Client: The target is bacterial small ribosomal subunit protein bS18: MAYRRRKKKIKKCRLCEMKLDYVDYKDTRLLSEFLTDKGKIIPKRLTGNCSKHQRMVKVAIKRARQMGLLPYLKI

The starting nanobody is: QLQLVESGGGLVQAGGSLRLSCTASGSTYSMGWFRQGPGKEREFVASIKVGDGSTYYVDSVKGRFTISRDNAKNTLYLQMNSLKSEDTAVYYCAANVRESGRYYLHWGKGTRVTVSS

Here is the predicted structure of the unmutated complex.
């Protein structure tokens, strides 16, 4: 299983495999995959994203939150 | 399943006002308006959360545009005042639906707004 070998180079960041150079704040379906049920951003170690894509996802999620498209932390 | 029906677009002189409407046929997490100007990508204008009524605006429309919703009719409005030529665009109603922990953004067909000088 890919998740048990997070540091192994052959288990790639999914967003790298998609060849994304940009993460769109309007793509709330994609961004939702990186939120917990309570609306927290899932940490890099659990997403399998490379550092670049994790940063892009974080920025896009924060942007979407400011526009009311995605939740902040749910109580 | 979710259907979005927009209306209210048209031609208006600069400084004028226009009111857009959008009726949704189902439950939504939030609703909003995006616009696409000539040669540009579709960009956020304003939104409202259904649950608590919180509103959000892009800086360029703050103080000129007001988003609101009629809960009984499940209808979203955008009151656009002090219109400028730069507001010329196709305006899309958007609804963000929460389903199985994911947020799906749905789009209407769009309504054209043209602001003449």
């Amino acid at each position: 299983m890919a998740y048990r070998r997070r540091k192994k180079k052959i288990k790639k960041c999914r967003l790298c495999e998609m060849k994304l150079d940009y993460v769109d704040y309007k793509d709330t379906r994609l961004l939702s995959e990186f939120l917990t049920d309570k609306g927290k951003i899932i940490p890099k170690r659990l997403t399998g994203n490379c550092s670049k894509h994790q940063r892009m996802v974080k920025v896009a999620i924060k942007r979407a939150r400011q526009m009311g498209l995605l939740p902040y932390l749910k109580i | 399943q979710l259907q979005l029906v927009e209306s209210g677009g048209g031609l208006v002189q600069a400084g004028g006002s226009l009111r857009l409407s959008c009726t949704a046929s189902g439950s939504t997490y939030s609703m909003g308006w995006f616009r696409q100007g000539p040669g540009k990508e579709r960009e956020f204008v304003a939104s409202i959360k259904v649950g608590d009524g919180s509103t959000y605006y892009v800086d360029s429309v703050k103080g000129r545009f007001t988003i609101s919703r009629d809960n009984a009719k499940n209808t979203l409005y955008l009151q656009m005042n002090s219109l400028k030529s730069e507001d010329t665009a196709v305006y899309y109603c958007a609804a963000n639906v929460r389903e199985s922990g994911r947020y799906y953004l749905h789009w209407g067909k769009g309504t054209r707004v043209t602001v003449s000088s």

How does it sit?

Consultant: Every structure and outcome here is a prediction, as none of these binders has been made or assayed. Numbering runs sequentially along each chain, without an antibody scheme.

The binder gathers around the target's Gln66 to Pro71, where a helix gives way to a loop. Binder Ser47, Ser30 and Asn96 hydrogen-bond to the backbone of target Met67, Gly68 and Leu69 respectively, while binder Tyr29, Lys49 and Tyr56 pack along the same stretch. Binder residues 102 to 105 lie against the target between Lys26 and Glu33, and binder Phe34, Phe44 and Trp107 cover target Tyr25 and Lys26.

Client: Tighter or looser binding after the binder swaps Asp52Gly and Asn96Leu?

Consultant: Looser, by prediction. Asn96 hydrogen-bonds to target Thr28 and Leu69, whereas leucine only packs against them. Binder Phe34 and Leu105 also lose their packing on target Tyr25 and Lys26, so leucine may fit awkwardly. Position 52 has no stable contact either way, but its swap could still contribute.

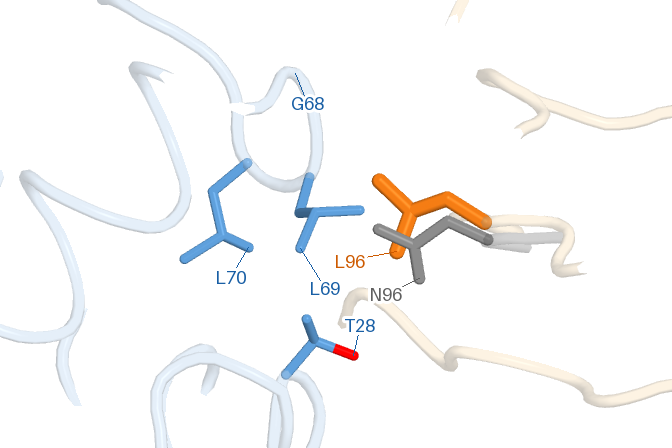
Asn96Leu, with the old side chain gray, the new one orange, and target Thr28, Gly68, Leu69 and Leu70 blue. In every panel, a dashed line is a polar contact in that particular model; only those that persist from model to model count as bonds in the text.

Client: Is the Ser30Gly mutant predicted to bind the target more strongly?

Consultant: No, it appears to bind far more weakly, with no reliable placement on the target. Glycine removes the hydroxyl available to bond with the backbone of target Gly68 and makes the chain more flexible. Either could be responsible.

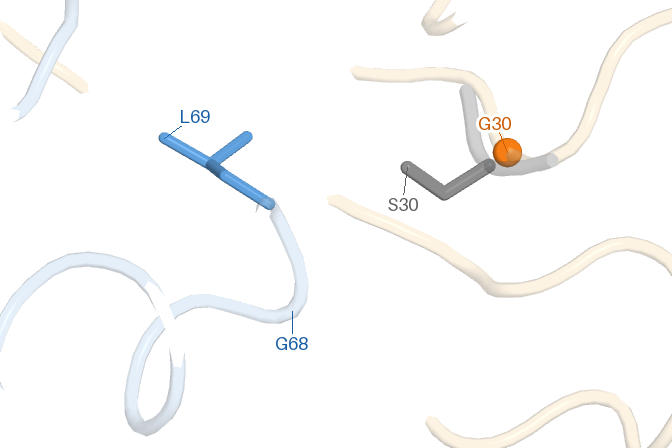
Ser30Gly beside target Gly68 and Leu69.

Client: Does Tyr29Arg with Tyr56Lys improve binding?

Consultant: No, it is a large predicted regression. Tyr29 rests on target Pro71, and Tyr56 on target Gln66, Met67 and Gly68. Flexible, charged side chains probably replace those flat rings poorly, but the mutant's pose is uncertain and the two effects cannot be separated.

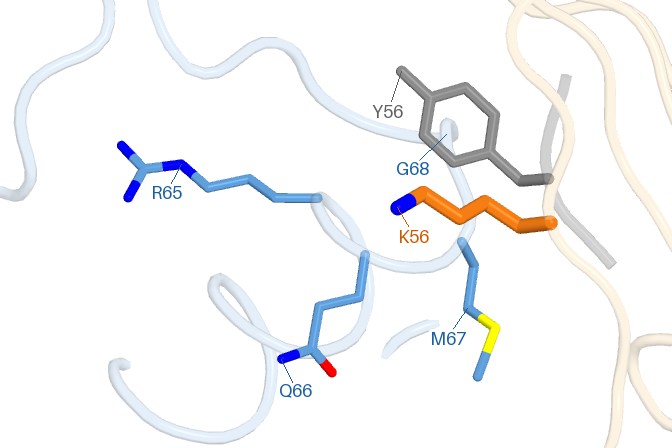
Tyr56Lys beside target Arg65 to Gly68.

Client: Tighter or looser after Tyr103Gln?

Consultant: Much looser, as modelled. Tyr103 packs against target Leu70 and Pro71 while its backbone hydrogen-bonds to target Thr28, Arg29 and Ser32. Glutamine could offer the same backbone, yet no convincing complex emerges, suggesting that the ring helps hold this segment in place.

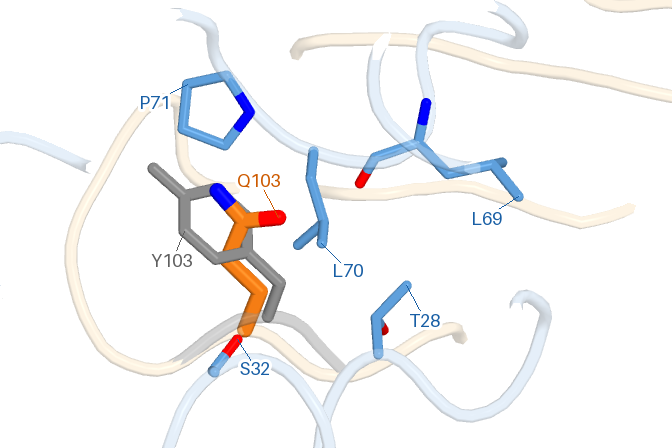
Tyr103Gln among target Thr28, Ser32, Leu70 and Pro71.

Client: Is the mutant with Tyr29Lys and Ser47Thr predicted to bind more strongly?

Consultant: No, it appears weaker. Threonine retains a hydroxyl and the bond to the backbone of target Met67. Lys29, however, leaves target Pro71, and binder Asn96 loses its bond to target Thr28. The missing ring is the likelier cause, though the pairing leaves that open.

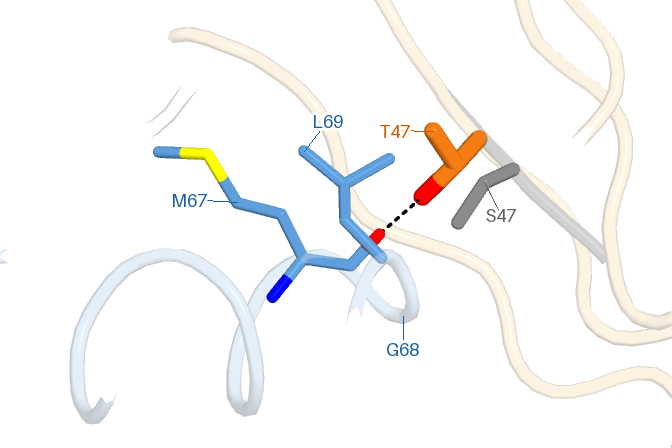
Ser47Thr beside target Met67, Gly68 and Leu69.

Client: Do Gly101Arg and Tyr103Ile bring an improvement?

Consultant: No, a severe computed regression, with no trustworthy pose. Gly101 only grazes target Ser32, and arginine adds bulk and positive charge near a helix carrying target Arg29. Isoleucine is hydrophobic but may lack tyrosine's reach toward target Leu70 and Pro71. Either swap could do the damage.

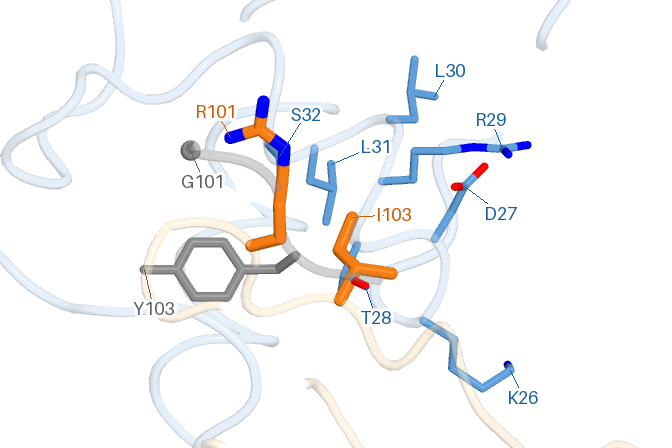
Tyr103Ile and Gly101Arg, laid onto the earlier design's pose, with target Lys26 to Ser32.

Client: Tighter or looser after Ser30His and Arg98Tyr?

Consultant: Far looser in the prediction, and the binder's position becomes unclear. Arg98 merely brushes target Asp37, while Ser30 bonds to the backbone of target Gly68. Given the glycine result, I suspect position 30 needs a small hydroxyl-bearing side chain, though Tyr98 may share the blame.

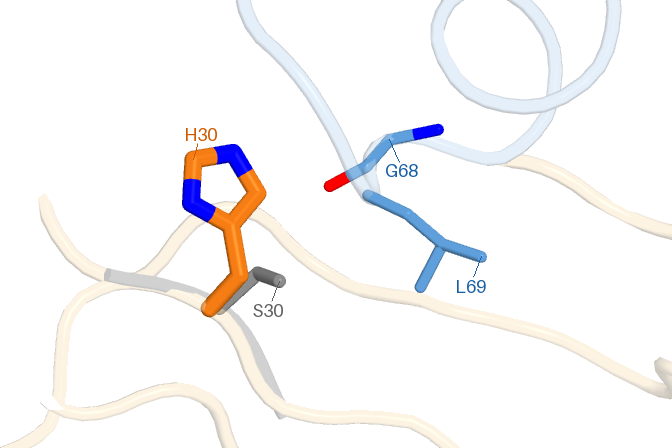
Ser30His, laid onto the earlier design's pose, with target Gly68 and Leu69.

Client: Is the mutant with Lys49Leu and Arg102Lys predicted to bind more strongly?

Consultant: Yes, it appears stronger, and it replaces the starting design as the incumbent. Leu49 keeps the packing on target Gly68 without lysine's charge, which may suit so basic a target. Lys102 stays against target Ser32 but gives up the salt bridge to target Glu33 and lies near the like-charged target Arg29. That hardly explains a gain, though this pair alone cannot assign the credit.

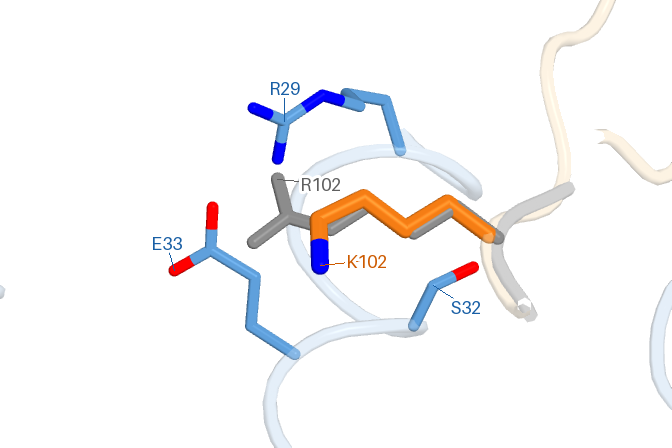
Arg102Lys beside target Arg29, Ser32 and Glu33.

Client: Does adding Tyr29Trp and Tyr104Trp improve on that incumbent?

Consultant: No, predicted binding is about the same, so neither is kept. Trp29 spreads from target Pro71 onto Leu69 and Leu70, and Trp104 rests on target Arg29 as tyrosine does. Meanwhile, binder Phe44 loses its packing on target Tyr25. Larger rings seem tolerated, without net benefit.

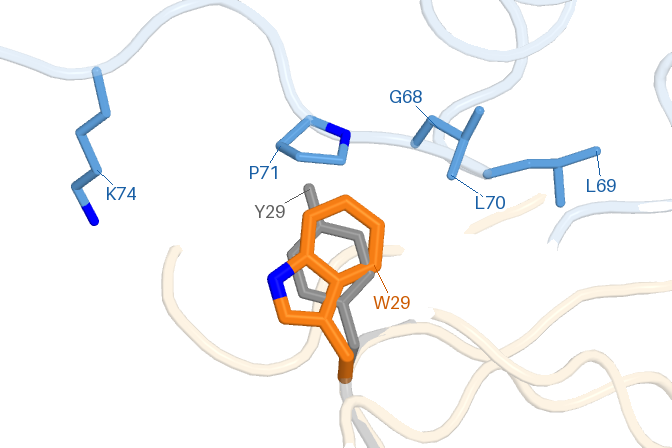
Tyr29Trp beside target Gly68 to Pro71 and Lys74.

Client: Tighter or looser after Tyr29Asp?

Consultant: Looser, as computed. The contact with target Pro71 disappears and nothing steady replaces it. Proline rings pack well on aromatic faces, which a short carboxylate cannot supply.

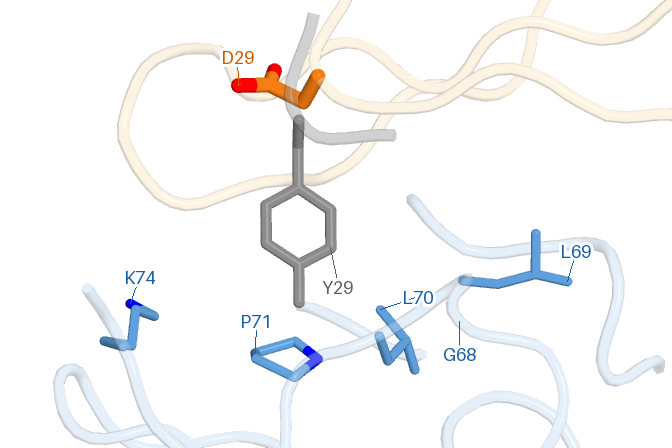
Tyr29Asp beside target Gly68 to Pro71 and Lys74.

Client: Is the Tyr29Gln mutant predicted to bind more strongly?

Consultant: No, it appears weaker. Glutamine also fails to engage target Pro71, and binder Asn96 loses its bond to target Thr28. Since glutamine is neutral, lost packing explains the position 29 results better than charge does.

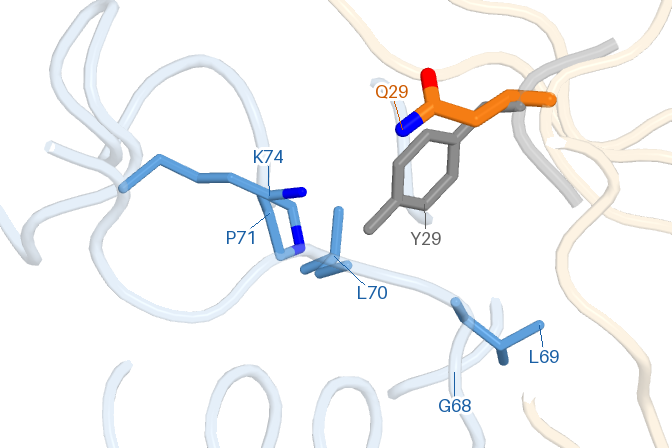
Tyr29Gln beside target Gly68 to Pro71 and Lys74.

Client: Does Asn96Val represent an improvement?

Consultant: Yes, a predicted improvement, and it joins the incumbent. Valine trades the hydrogen bonds to target Thr28 and Leu69 for packing on Leu69. Binder Arg42 also loses its backbone bond to target Lys26, and binder Phe44 lets go of target Tyr25, so the contacts alone do not explain the gain. Perhaps a compact hydrophobic group fits better than an amide, whose bonds must repay the cost of shedding water.

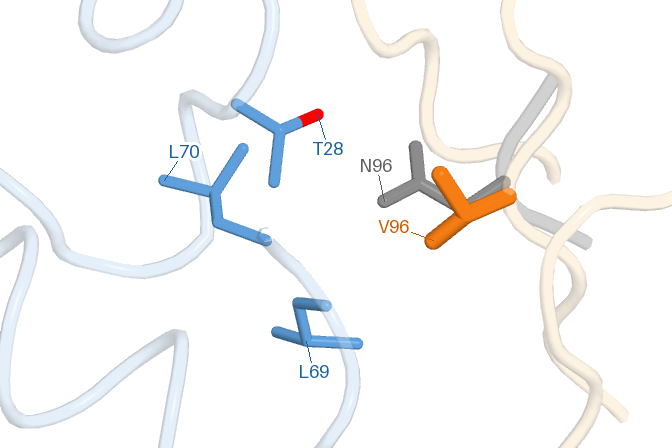
Asn96Val beside target Thr28, Leu69 and Leu70.

Client: Tighter or looser after Leu49Gln?

Consultant: Looser, the prediction says. Leucine packs on target Gly68, which glutamine scarcely reaches, and binder Tyr56 loses contact with target Gln66. Both side chains are uncharged, so nonpolar packing seems to matter here.

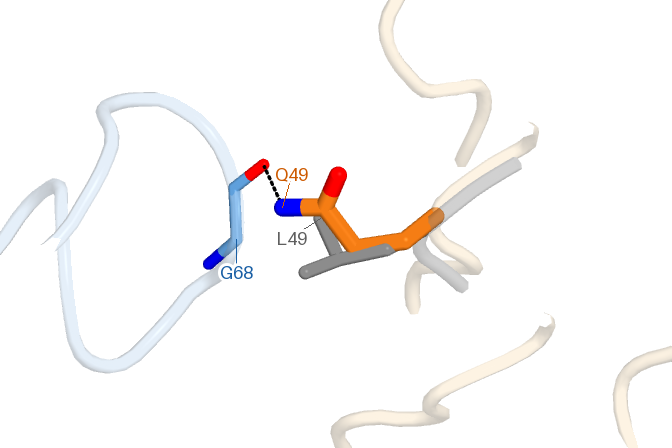
Leu49Gln beside target Gly68.

Client: Is the mutant with Tyr29Leu and Arg98Asp predicted to bind more strongly?

Consultant: No, it appears far weaker. Leu29 only skims target Pro71, suggesting that hydrophobicity cannot stand in for a ring. The incumbent's Arg98 lies near the like-charged target Lys74, yet aspartate forms no lasting contact there. Binder Tyr103 gains packing on target Leu35, without rescuing the result. How the loss divides between the swaps is unknown.

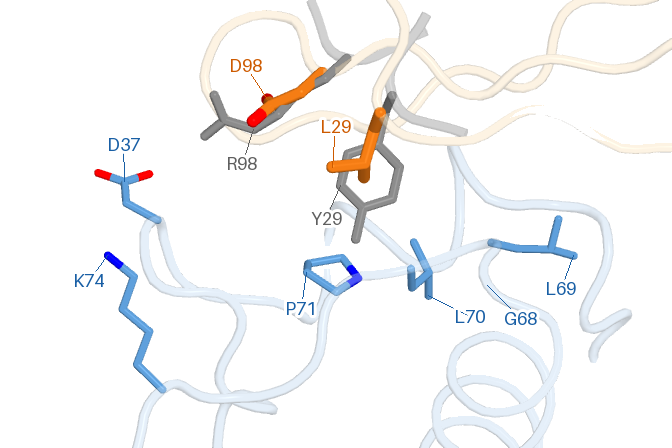
Tyr29Leu and Arg98Asp with target Asp37, Gly68 to Pro71 and Lys74.

Client: Does Lys102Arg improve binding?

Consultant: No, modelled binding is neither better nor worse, so lysine stays. Arginine keeps the contact with target Ser32 and restores the salt bridge to target Glu33, but also approaches target Arg29. Attraction and repulsion may cancel. This points to Lys49Leu as the likelier source of the earlier paired gain.

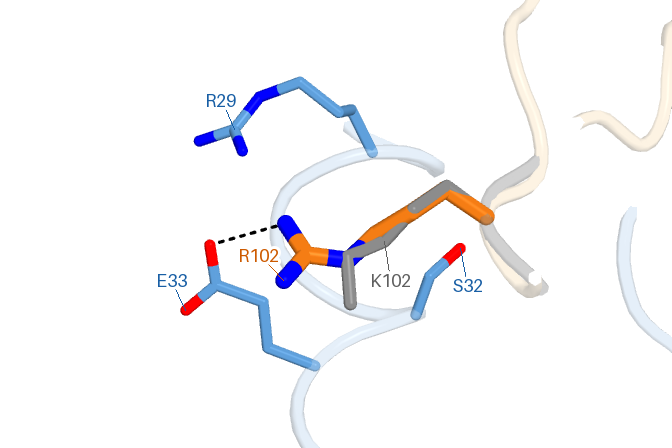
Lys102Arg beside target Arg29, Ser32 and Glu33.

Client: Tighter or looser after Val96Leu together with Lys102Arg?

Consultant: Much looser, by prediction. Arg102 makes the same contacts as it does alone, where it changes little, so Leu96 is implicated. It touches target Thr28 as well as Leu69, and binder Leu105 again loses its packing on target Lys26. Binder Arg42 and Phe44 recover their contacts with target Lys26 and Tyr25, to no avail. Leucine's extra length may shift how the binder seats.

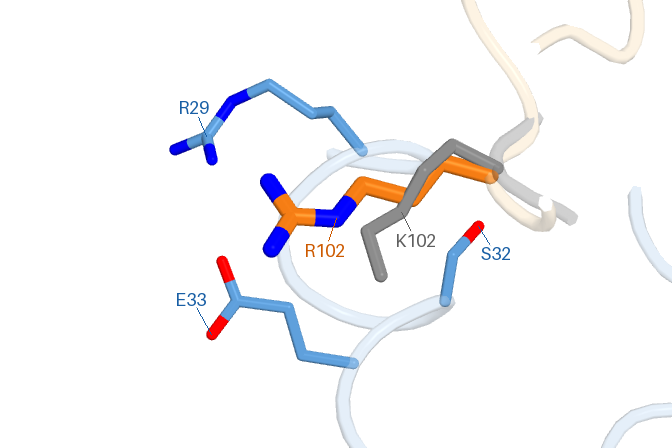
Lys102Arg in the paired mutant, beside target Arg29, Ser32 and Glu33.

Client: Which design comes out best overall?

Consultant: The one carrying Lys49Leu, Asn96Val and Arg102Lys. It is predicted to bind far better than the start, with a confidently modelled interface: QLQLVESGGGLVQAGGSLRLSCTASGSTYSMGWFRQGPGKEREFVASILVGDGSTYYVDSVKGRFTISRDNAKNTLYLQMNSLKSEDTAVYYCAAVVRESGKYYLHWGKGTRVTVSS

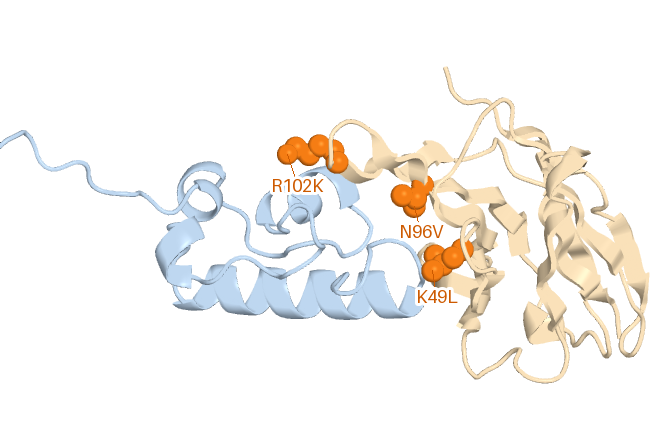
The final complex, with the target pale blue, the binder pale orange, and the Lys49Leu, Asn96Val and Arg102Lys side chains as orange spheres.

Client: So what does this target want from a binder?

Consultant: The predictions favor a close fit around target Met67 to Pro71. On the binder, that means an aromatic ring at 29 and tyrosine at 103 against the proline, serine at 30 to bond with the target backbone, nonpolar leucine at 49, and compact valine at 96. Binder Tyr56 and a hydroxyl at 47 look worth keeping, though neither is changed alone. At 102, lysine and arginine serve about equally.

They disfavor polar or charged replacements for the ring at 29, glycine at 30, glutamine at 49 or 103, and the longer leucine at 96. Here, side-chain size and shape appear to count for more than an added hydrogen bond or salt bridge.